# Mutating a minibinder against the TrpR-like protein YerC/YecD

Let's begin with the surface our binder covers. On the target, the TrpR-like protein YerC/YecD from Candidatus Curtissbacteria, it consists of a largely hydrophobic helical patch bordered by charges, and a neighboring loop with exposed backbone. The binder is a helical miniprotein of 78 residues. Every structure here, and every conclusion about binding, comes from computation rather than measurement.

The target: MSRVSKKVLNRQIEEQMFETLWESVSQVKNKEDVKLFLGDLLSPVERIMVAKRLAIAVMLLKGHNYETIIDILRVSNETISKIALALRLNRGYKIAIDKIIRSEAGRQFWQDIENLLYRMSSPGKVFLPDEVVTYRLGHNKKKTLL

The starting binder: MSKLEALRELEKAMERYVNAGFRDEEAEEDFLAKAMLVEPFTNDKNVIEFLLNLDGAESLEEAYEFFEKFKEKVLANN

Computed backbone of the complex, before any changes:
């Protein structure tokens, strides 16, 4: 059972933790520092989960149906639905994606997604782990991310 | 949790998730949680490679092939 003063203090600390997170993300000024920061902050599983959520939002905005998204990203219908709801009710994904589309990294991201979709739709083709990582979001065309 | 226990739990969660056609939210969440349990026993690259390879699996047999390769790397302390 929580004490009143402890409960209030914990609430204030939790709010400050989120403010620190938002400020940290807004102040890290280039992709290399972002990669280092998120690489330390998030586990490899968490990095894939976050990257997939962004990819889902992109694929939905491009008009891909749920079956295609499941086939490519191996996510549940409920996961896709949550992203679709966020796109409908909120502005966060759209703000970020609009900025990415207009940047050099965004154009490379779209090309990588389209190449992955094309290769995965081809019968008998097997993508290699390095090829999939090479086509991942937000990086140059050459280096494996992971 | 031991390395072997974490790998066993991940194998079970993977089977459920693949058998659900990747469509079941509970199986998806369980699989990701169990993958996180293996993370301390191997480097990030092995985990990411397994998860990306599994995304390409078109059968349970193929999924197990990817899992066995991953398990070998974890047991070898890659």
């Amino acid at each position: 059972m929580s004490r009143v003063s402890k409960k209030v203090l914990n609430r204030q600390i939790e709010e400050q933790m989120f403010e620190t997170l938002w400020e940290s993300v807004s102040q890290v000024k280039n992709k290399e520092d972002v990669k280092l920061f998120l690489g330390d902050l998030l586990s490899p599983v968490e990095r894939i989960m976050v990257a997939k959520r962004l990819a889902i939002a992109v694929m939905l905005l491009k008009g891909h149906n749920y079956e295609t998204i499941i086939d490519i990203l191996r996510v549940s219908n409920e996961t896709i639905s949550k992203i679709a709801l966020a796109l409908r009710l909120n502005r966060g994904y759209k703000i970020a994606i609009d900025k990415i589309i207009r940047s050099e990294a965004g154009r490379q991201f779209w090309q990588d997604i389209e190449n992955l979709l094309y290769r995965m739709s081809s019968p008998g083709k097997v993508f290699l782990p390095d090829e999939v990582v090479t086509y991942r979001l937000g990086h140059n065309k050459k280096k494996t991310l992971l | 949790m031991s390395k072997l226990e974490a790998l066993r739990e991940l194998e079970k969660a993977m089977e459920r998730y693949v058998n659900a056609g990747f469509r079941d939210e509970e199986a998806e969440e369980d699989f990701l949680a169990k993958a996180m349990l293996v993370e301390p026993f191997t480097n990030d690259k092995n985990v990411i490679e397994f998860l990306l390879n599994l995304d390409g699996a078109e059968s349970l047999e193929e999924a197990y092939e990817f899992f066995e390769k991953f398990k070998e790397k974890v047991l070898a302390n890659n």

Each mutant is compared with the baseline, the best design so far. Mutations are always in the binder, and I'll flag target residues as the target's.

## Asp55Phe

Asp55, in the binder's third helix, forms a salt bridge with the target's Lys52 and lies against its Arg74. With Asp55Phe, the prediction is a tighter binder, and this becomes our baseline.

The ring packs on both residues, the backbone hydrogen bond to target Arg74 survives, and binder Glu58 gains a salt bridge to that arginine. Lysine and arginine have long hydrocarbon stems, which plausibly suit an aromatic neighbor.

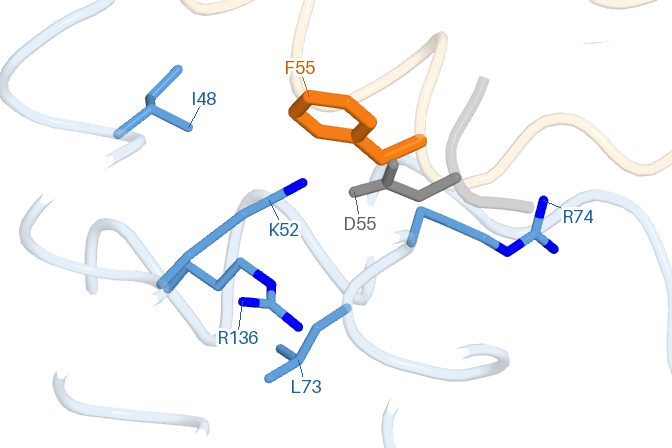
Asp55Phe near target Lys52 and Arg74, with the old side chain gray, the new one orange and target residues blue. In every panel, a dashed line is a polar contact in that particular model; the text goes by what most predictions agree on, which may be fewer bonds.

## Met36Lys

Met36, in the second helix, rests on the target's Val45 and Glu46. In summary, Met36Lys is a neutral change in the prediction, so the baseline stays.

Lysine keeps the packing and adds a salt bridge to target Glu46. Exposed ion pairs compete with water, which may explain the lack of gain.

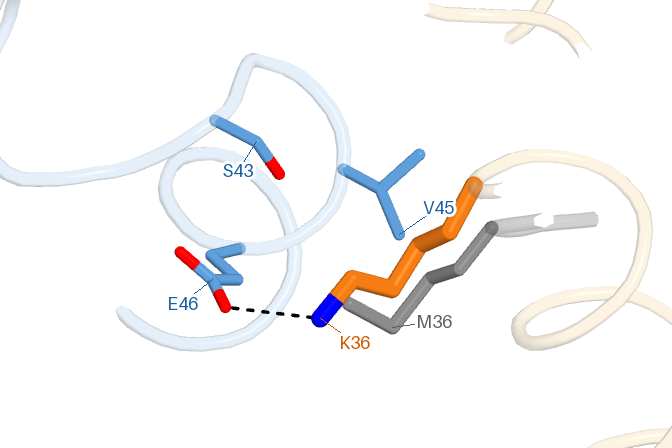
Met36Lys beside target Val45 and Glu46.

## Glu58Lys

Glu58 is the loop residue now paired with the target's Arg74. Introduced into this binder, Glu58Lys has essentially no predicted effect on binding, and we leave it aside.

The bridge disappears, the lysine only grazes target Gly124, and binder Glu28 stops packing on target Ser76. Apparently that bridge is dispensable.

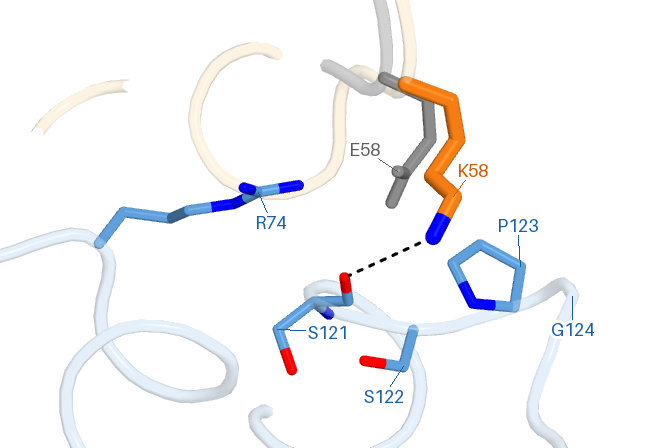
Glu58Lys with target Arg74 and Gly124.

## Leu52Phe + Glu58Ile

Leu52, in the third helix, has no steady target contact, while Glu58 has its bridge. This pair is worth a look, because it severely impairs predicted binding, and we drop it.

No reliable pose emerges. Since position 58 tolerates lysine, I suspect either the bulk of Phe52 or a branched hydrophobe in the loop, but we can't separate them.

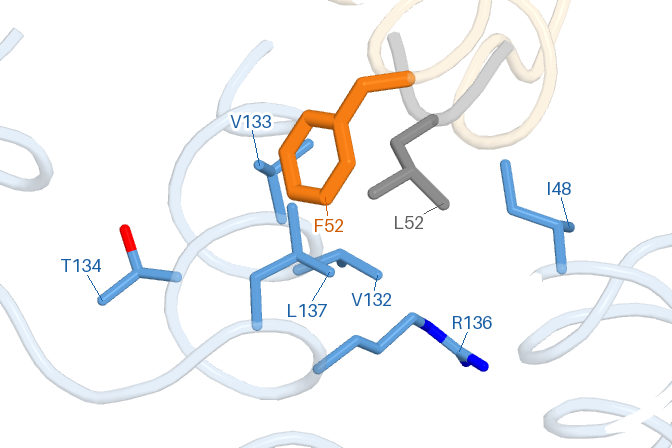
Leu52Phe, laid onto the earlier design's pose, near target Ile48 and Leu137.

## Leu32Phe + Glu58Lys

Leu32, in the second helix, sits on the target's Val45 and Met49, and Glu58 still pairs with its Arg74. Probably, these mutations leave the binder holding the target more tightly, by the model's account. Both enter the baseline.

Phe32 keeps the same partners, and Lys58 has no lasting contact. Glu58Lys alone was neutral, which points to the ring covering the hydrophobic patch better, though the two may act together.

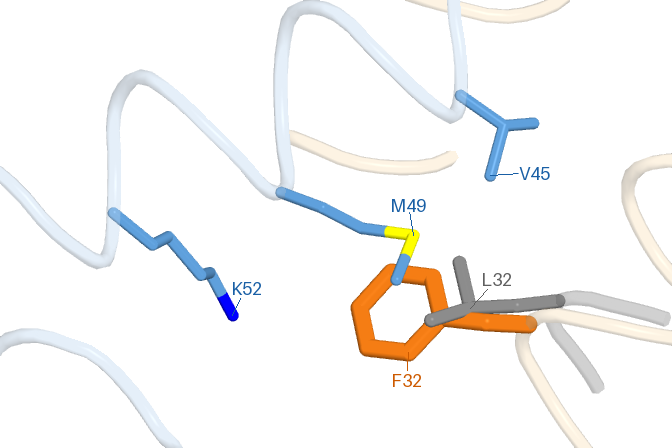
Leu32Phe against target Val45 and Met49.

## Glu28Leu + Ala35Asp

Both sit in the second helix. Glu28 hydrogen bonds to the target's Ser76 and Thr79, and Ala35 just brushes its Val45. Evaluated together, the mutations give a far looser predicted binder, which we discard.

The model finds no convincing pose. Leucine cannot make glutamate's side-chain hydrogen bonds, and aspartate brings charge to a hydrophobic patch; either could be responsible.

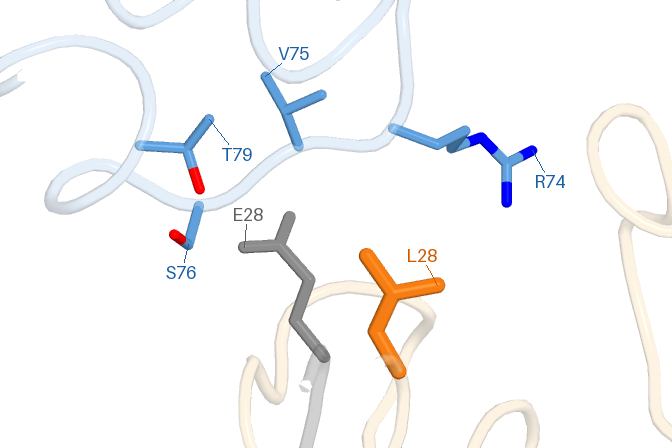
Glu28Leu near target Ser76 and Thr79.

## Arg23Val

Arg23, in the loop after the first helix, leans on the target's Ile70. The computed summary for Arg23Val is a setback, so the baseline holds.

Valine still touches target Ile70, and binder Phe55 picks up target Met120. But binder Phe22 loses a backbone hydrogen bond to target Ser76, so perhaps the branched side chain reshapes the loop.

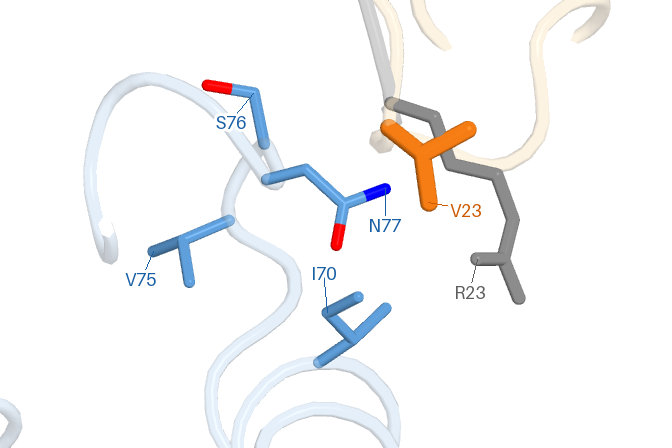
Arg23Val with target Ile70 and Ser76.

## Glu25Arg + Glu39Asp + Phe55Thr

Glu25, in the second helix, bridges to the target's Lys82 but lies near its like-charged Glu78. Further along, Glu39 hydrogen bonds to target Ser43 and the backbone of target Val45. Phe55 covers target Lys52 and Arg74. Together, these mutations greatly impair predicted binding and are not kept.

Arg25 merely packs on target Glu78, and the shorter Asp39 loses the hydrogen bonds. Thr55 hydrogen bonds to target Lys52, while binder Phe22 loses its backbone bond. With so much changed, no single culprit stands out.

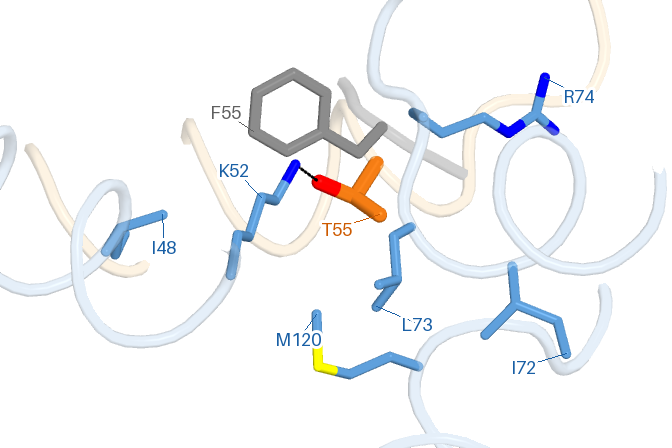
Phe55Thr among target Lys52, Leu73, Arg74 and Met120.

## Phe32Leu + Phe66Gly

Phe32 lies on the target's Val45 and Met49; Phe66, in the fourth helix, has no stable target contact. The pair deserves a look, because it hardly moves predicted binding. We keep the baseline.

Leucine retains both partners, Gly66 stays off the target, and binder Phe55 loses its backbone bond to target Arg74. This tempers our earlier reading: the ring's advantage at position 32 may depend on context.

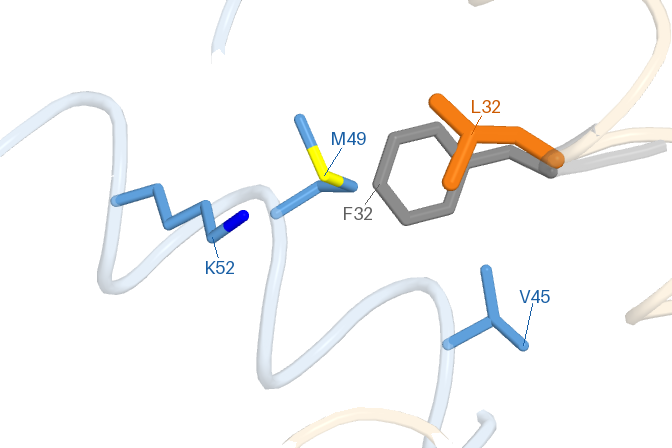
Phe32Leu beside target Val45 and Met49.

## Glu39Ile + Val47Ile + Asn53Val

Glu39 bonds to the target's Ser43 and Val45. In the third helix, Val47 touches target Pro44, and Asn53 has no regular partner. According to the prediction, this trio probably leaves the binder attached less tightly, and we pass on it.

Ile39 packs on target Pro44 and Val45 without hydrogen bonding, while Ile47 and Val53 change no contacts. The missing bonds are a plausible cause, though not an isolated one.

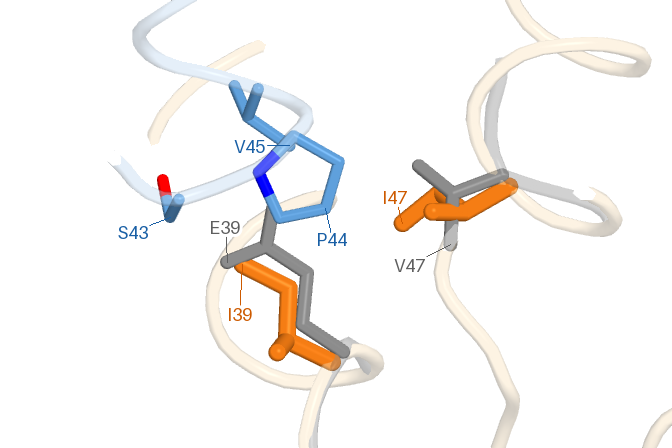
Glu39Ile and Val47Ile around target Ser43, Pro44 and Val45.

## Asp44Met + Phe55Tyr

Asp44, early in the third helix, touches the target's Pro44 and bridges to its Arg47. Phe55 rests on target Lys52 and Arg74. The resulting mutant is predicted to bind far more loosely, so it goes no further.

There is no trustworthy pose to inspect. Methionine removes a charge and tyrosine adds a hydroxyl, but contacts can't tell us which matters.

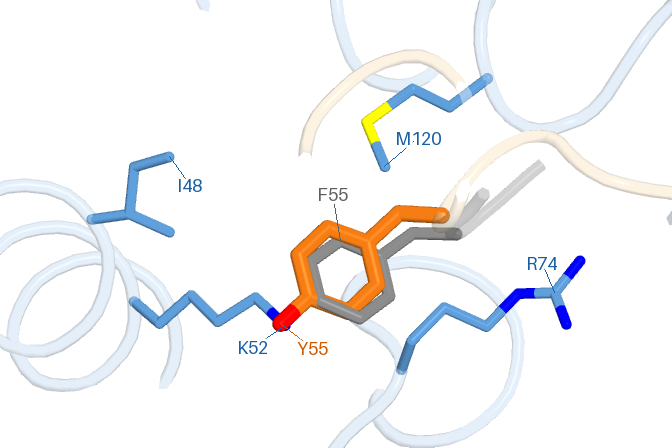
Phe55Tyr near target Lys52 and Arg74.

## Glu25Asn + Asp44Trp

Glu25 and Asp44 pair with the target's Lys82 and Arg47, respectively. In summary, this mutant is a predicted setback, and the baseline stands.

Asn25 hydrogen bonds to target Ser76 and Glu78, and Trp44 packs on target Pro44. Both salt bridges go, as does binder Phe55's backbone bond, and the new contacts apparently don't compensate.

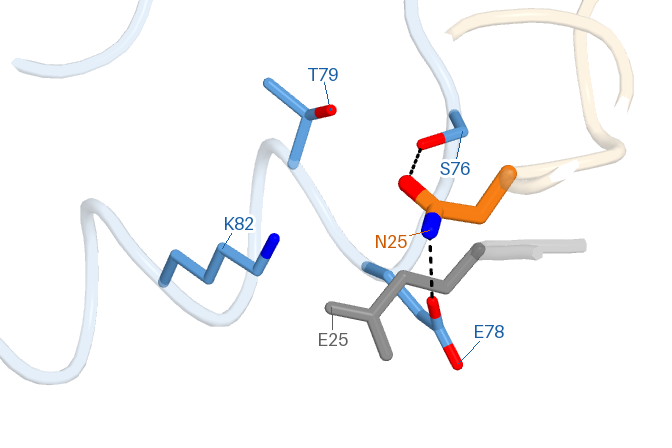
Glu25Asn among target Ser76, Glu78 and Lys82.

## Arg8Lys + Met36Lys + Ile48Glu

Arg8, in the first helix, has no steady target contact. Met36 lies on the target's Val45 and Glu46, and binder Ile48, in the third helix, on target Pro44. Introduced together, these mutations improve predicted binding, and all three join the baseline.

Lys36 bridges to target Glu46, Lys8 stays off the target, and Glu48 only skims target Pro44 and Ile48. Binder Glu39 loses some packing, and binder Phe55 its backbone bond. Since Met36Lys alone was neutral earlier, the contacts don't really explain the gain.

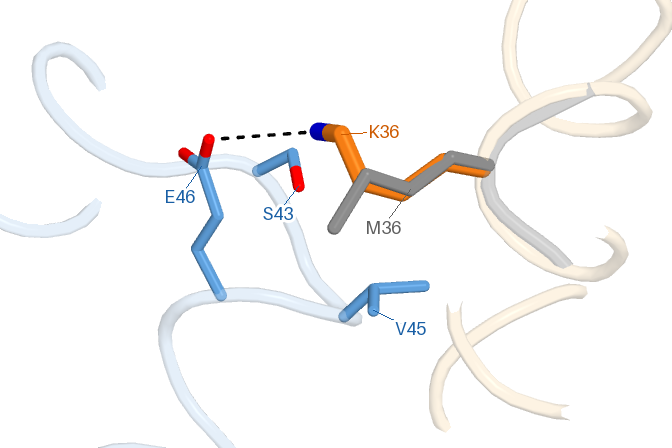
Met36Lys near target Val45 and Glu46, with the old binder laid onto the new pose.

## Leu51Gln

Leu51, in the third helix, packs against the target's Val45 and Ile48. Leu51Gln is worth our attention, because it drastically weakens predicted binding. We keep leucine.

The mutant has no dependable pose. Glutamine is similar in size, so the likely problem is burying a polar amide against hydrocarbon.

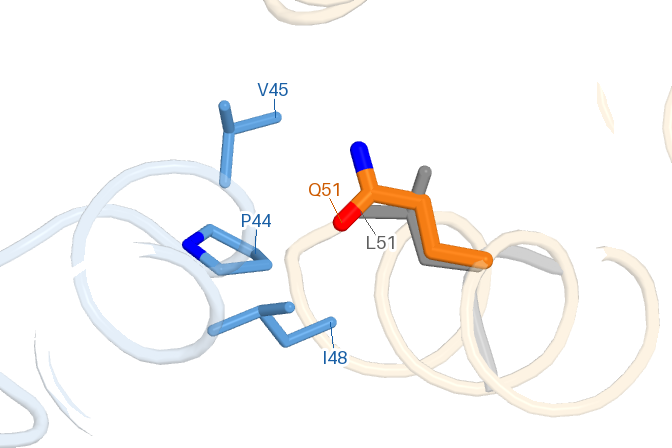
Leu51Gln, laid onto the earlier design's pose, by target Val45 and Ile48.

## Lys36Ile

Lys36 touches the target's Val45 and bridges to its Glu46. Lys36Ile probably loosens binding, the model says, so lysine stays.

Isoleucine keeps only target Val45, and the pose shifts. Uncharged methionine did as well as lysine earlier, so reach may matter more than charge: both long side chains get to target Glu46.

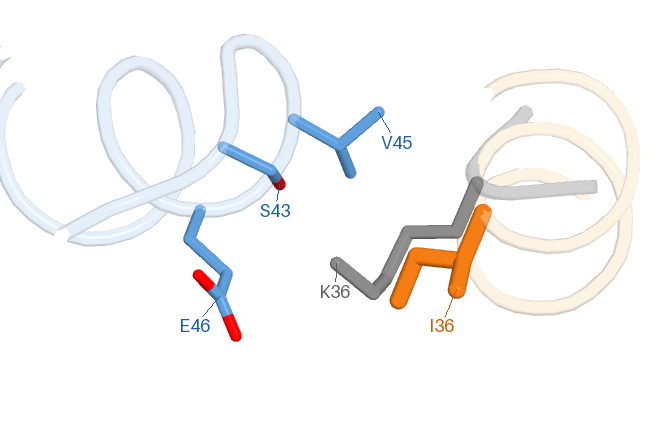
Lys36Ile beside target Val45 and Glu46.

## Tyr17Arg + Arg23Lys

Tyr17, in the first helix, hydrogen bonds to the backbone of the target's Arg74. In this baseline, Arg23 bridges to target Glu67 and touches target Ile70. Evaluating the pair gives a much looser predicted binder, which we set aside.

Arg17 loses the hydrogen bond and approaches the like-charged target Lys52, while Lys23 loses the bridge. The pose moves, and binder Glu28 loses contacts with target Ser76. Repulsion and lost anchoring could both contribute.

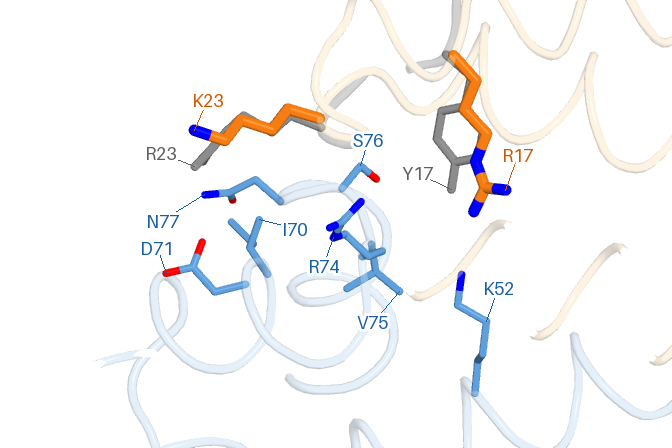
Tyr17Arg and Arg23Lys with target Lys52, Ile70 and Arg74.

## Asp44Trp + Leu52His

Asp44 bridges to the target's Arg47, and Leu52 now grazes its Leu137. The computed verdict is a neutral change, leaving the baseline as it is.

Trp44 spreads over target Leu42, Ser43 and Pro44, His52 has no steady partner, and binder Glu48, Leu51 and Phe55 gain packing. That may offset the lost bridge. It also hints that Glu25Asn caused the earlier setback with Trp44, although the backgrounds differ.

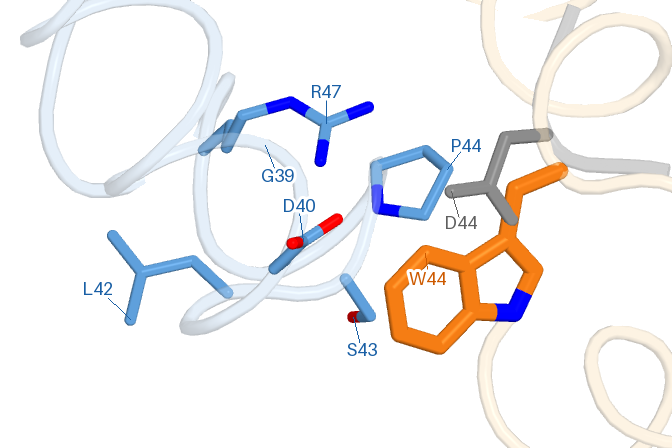
Asp44Trp near target Leu42, Ser43, Pro44 and Arg47.

## Glu28Phe + Asn53Tyr

Glu28 hydrogen bonds to the target's Ser76 and Thr79, while Asn53 has no steady contact. Introduced here, the two aromatics sharply impair predicted binding, and neither is kept.

Phe28 scarcely reaches target Met49 and Thr79, and Tyr53 finds target Pro129. The pose shifts and, despite some new contacts, binder Phe22 loses its backbone bond. Both mutants replacing Glu28 fare badly, suggesting its hydrogen bonds matter, though neither changes it alone.

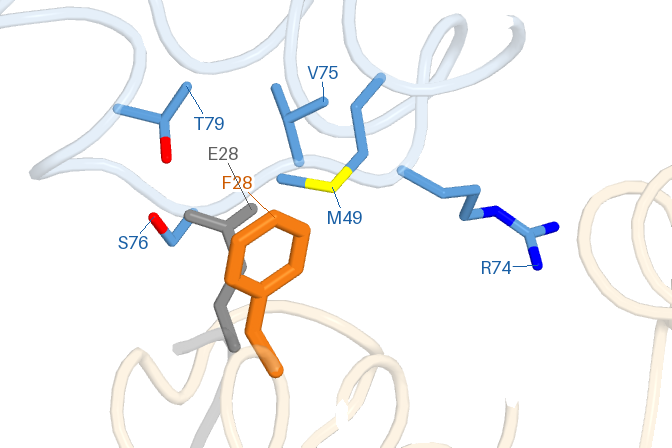
Glu28Phe with target Met49, Ser76 and Thr79.

## Lys36Arg + Glu39Gly + Leu52Gln

Lys36 bridges to the target's Glu46, Glu39 bonds to its Ser43 and Val45, and Leu52 brushes its Leu137. This combination merits a look, because it greatly weakens predicted binding. The baseline remains.

Arg36 keeps only target Val45, Gly39 loses contact, and Gln52 grazes target Leu146. The pose shifts, and binder Asp44 loses its bridge. Losing Glu39's hydrogen bonds is again a suspect, again with company.

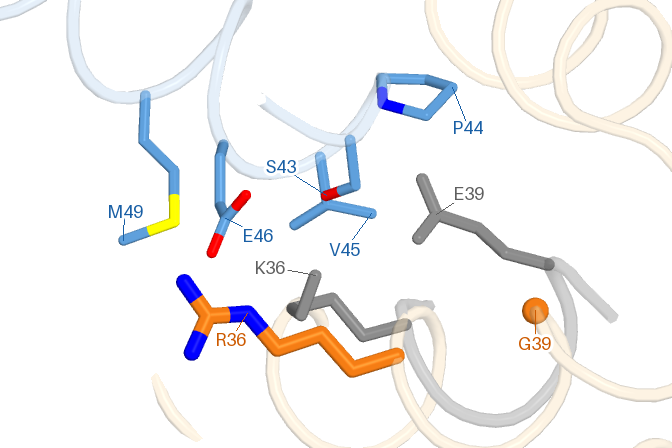
Lys36Arg and Glu39Gly near target Ser43, Val45 and Glu46.

## The resulting design

Our best design carries Arg8Lys + Leu32Phe + Met36Lys + Ile48Glu + Asp55Phe + Glu58Lys. Its modelled interface is confident, and it is predicted to bind far better than the start.

Its sequence: MSKLEALKELEKAMERYVNAGFRDEEAEEDFFAKAKLVEPFTNDKNVEEFLLNLFGAKSLEEAYEFFEKFKEKVLANN

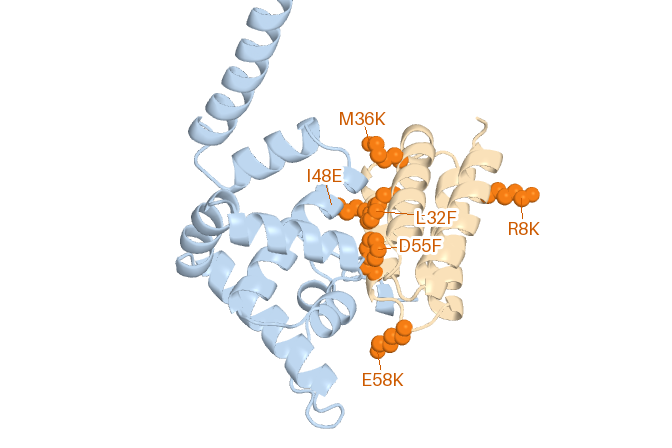
The final complex, target pale blue and binder pale orange, with side chains that differ from the start as orange spheres.

## What this target wants

The predictions favor a hydrophobic center: binder Leu51 against target Val45 and Ile48, phenylalanine or perhaps leucine at 32 against target Val45 and Met49, and Phe55 across target Lys52 and Arg74. Positions 51 and 55 have the cleanest evidence, from single mutations.

Around that center, they favor hydrogen bonds: Glu28 to target Ser76 and Thr79, Glu39 to target Ser43 and Val45, and Tyr17 to the backbone of target Arg74. Here the evidence comes from combined mutations. At the rim, they favor arginine at 23, a long side chain at 36 and, tentatively, glutamate at 25. The salt bridges from positions 44 and 58 look negotiable.

What they disfavor is a polar residue at 51, valine at 23, isoleucine at 36, and mutants that shorten Glu39 or trade either Glu28 or Glu39 for a hydrophobe.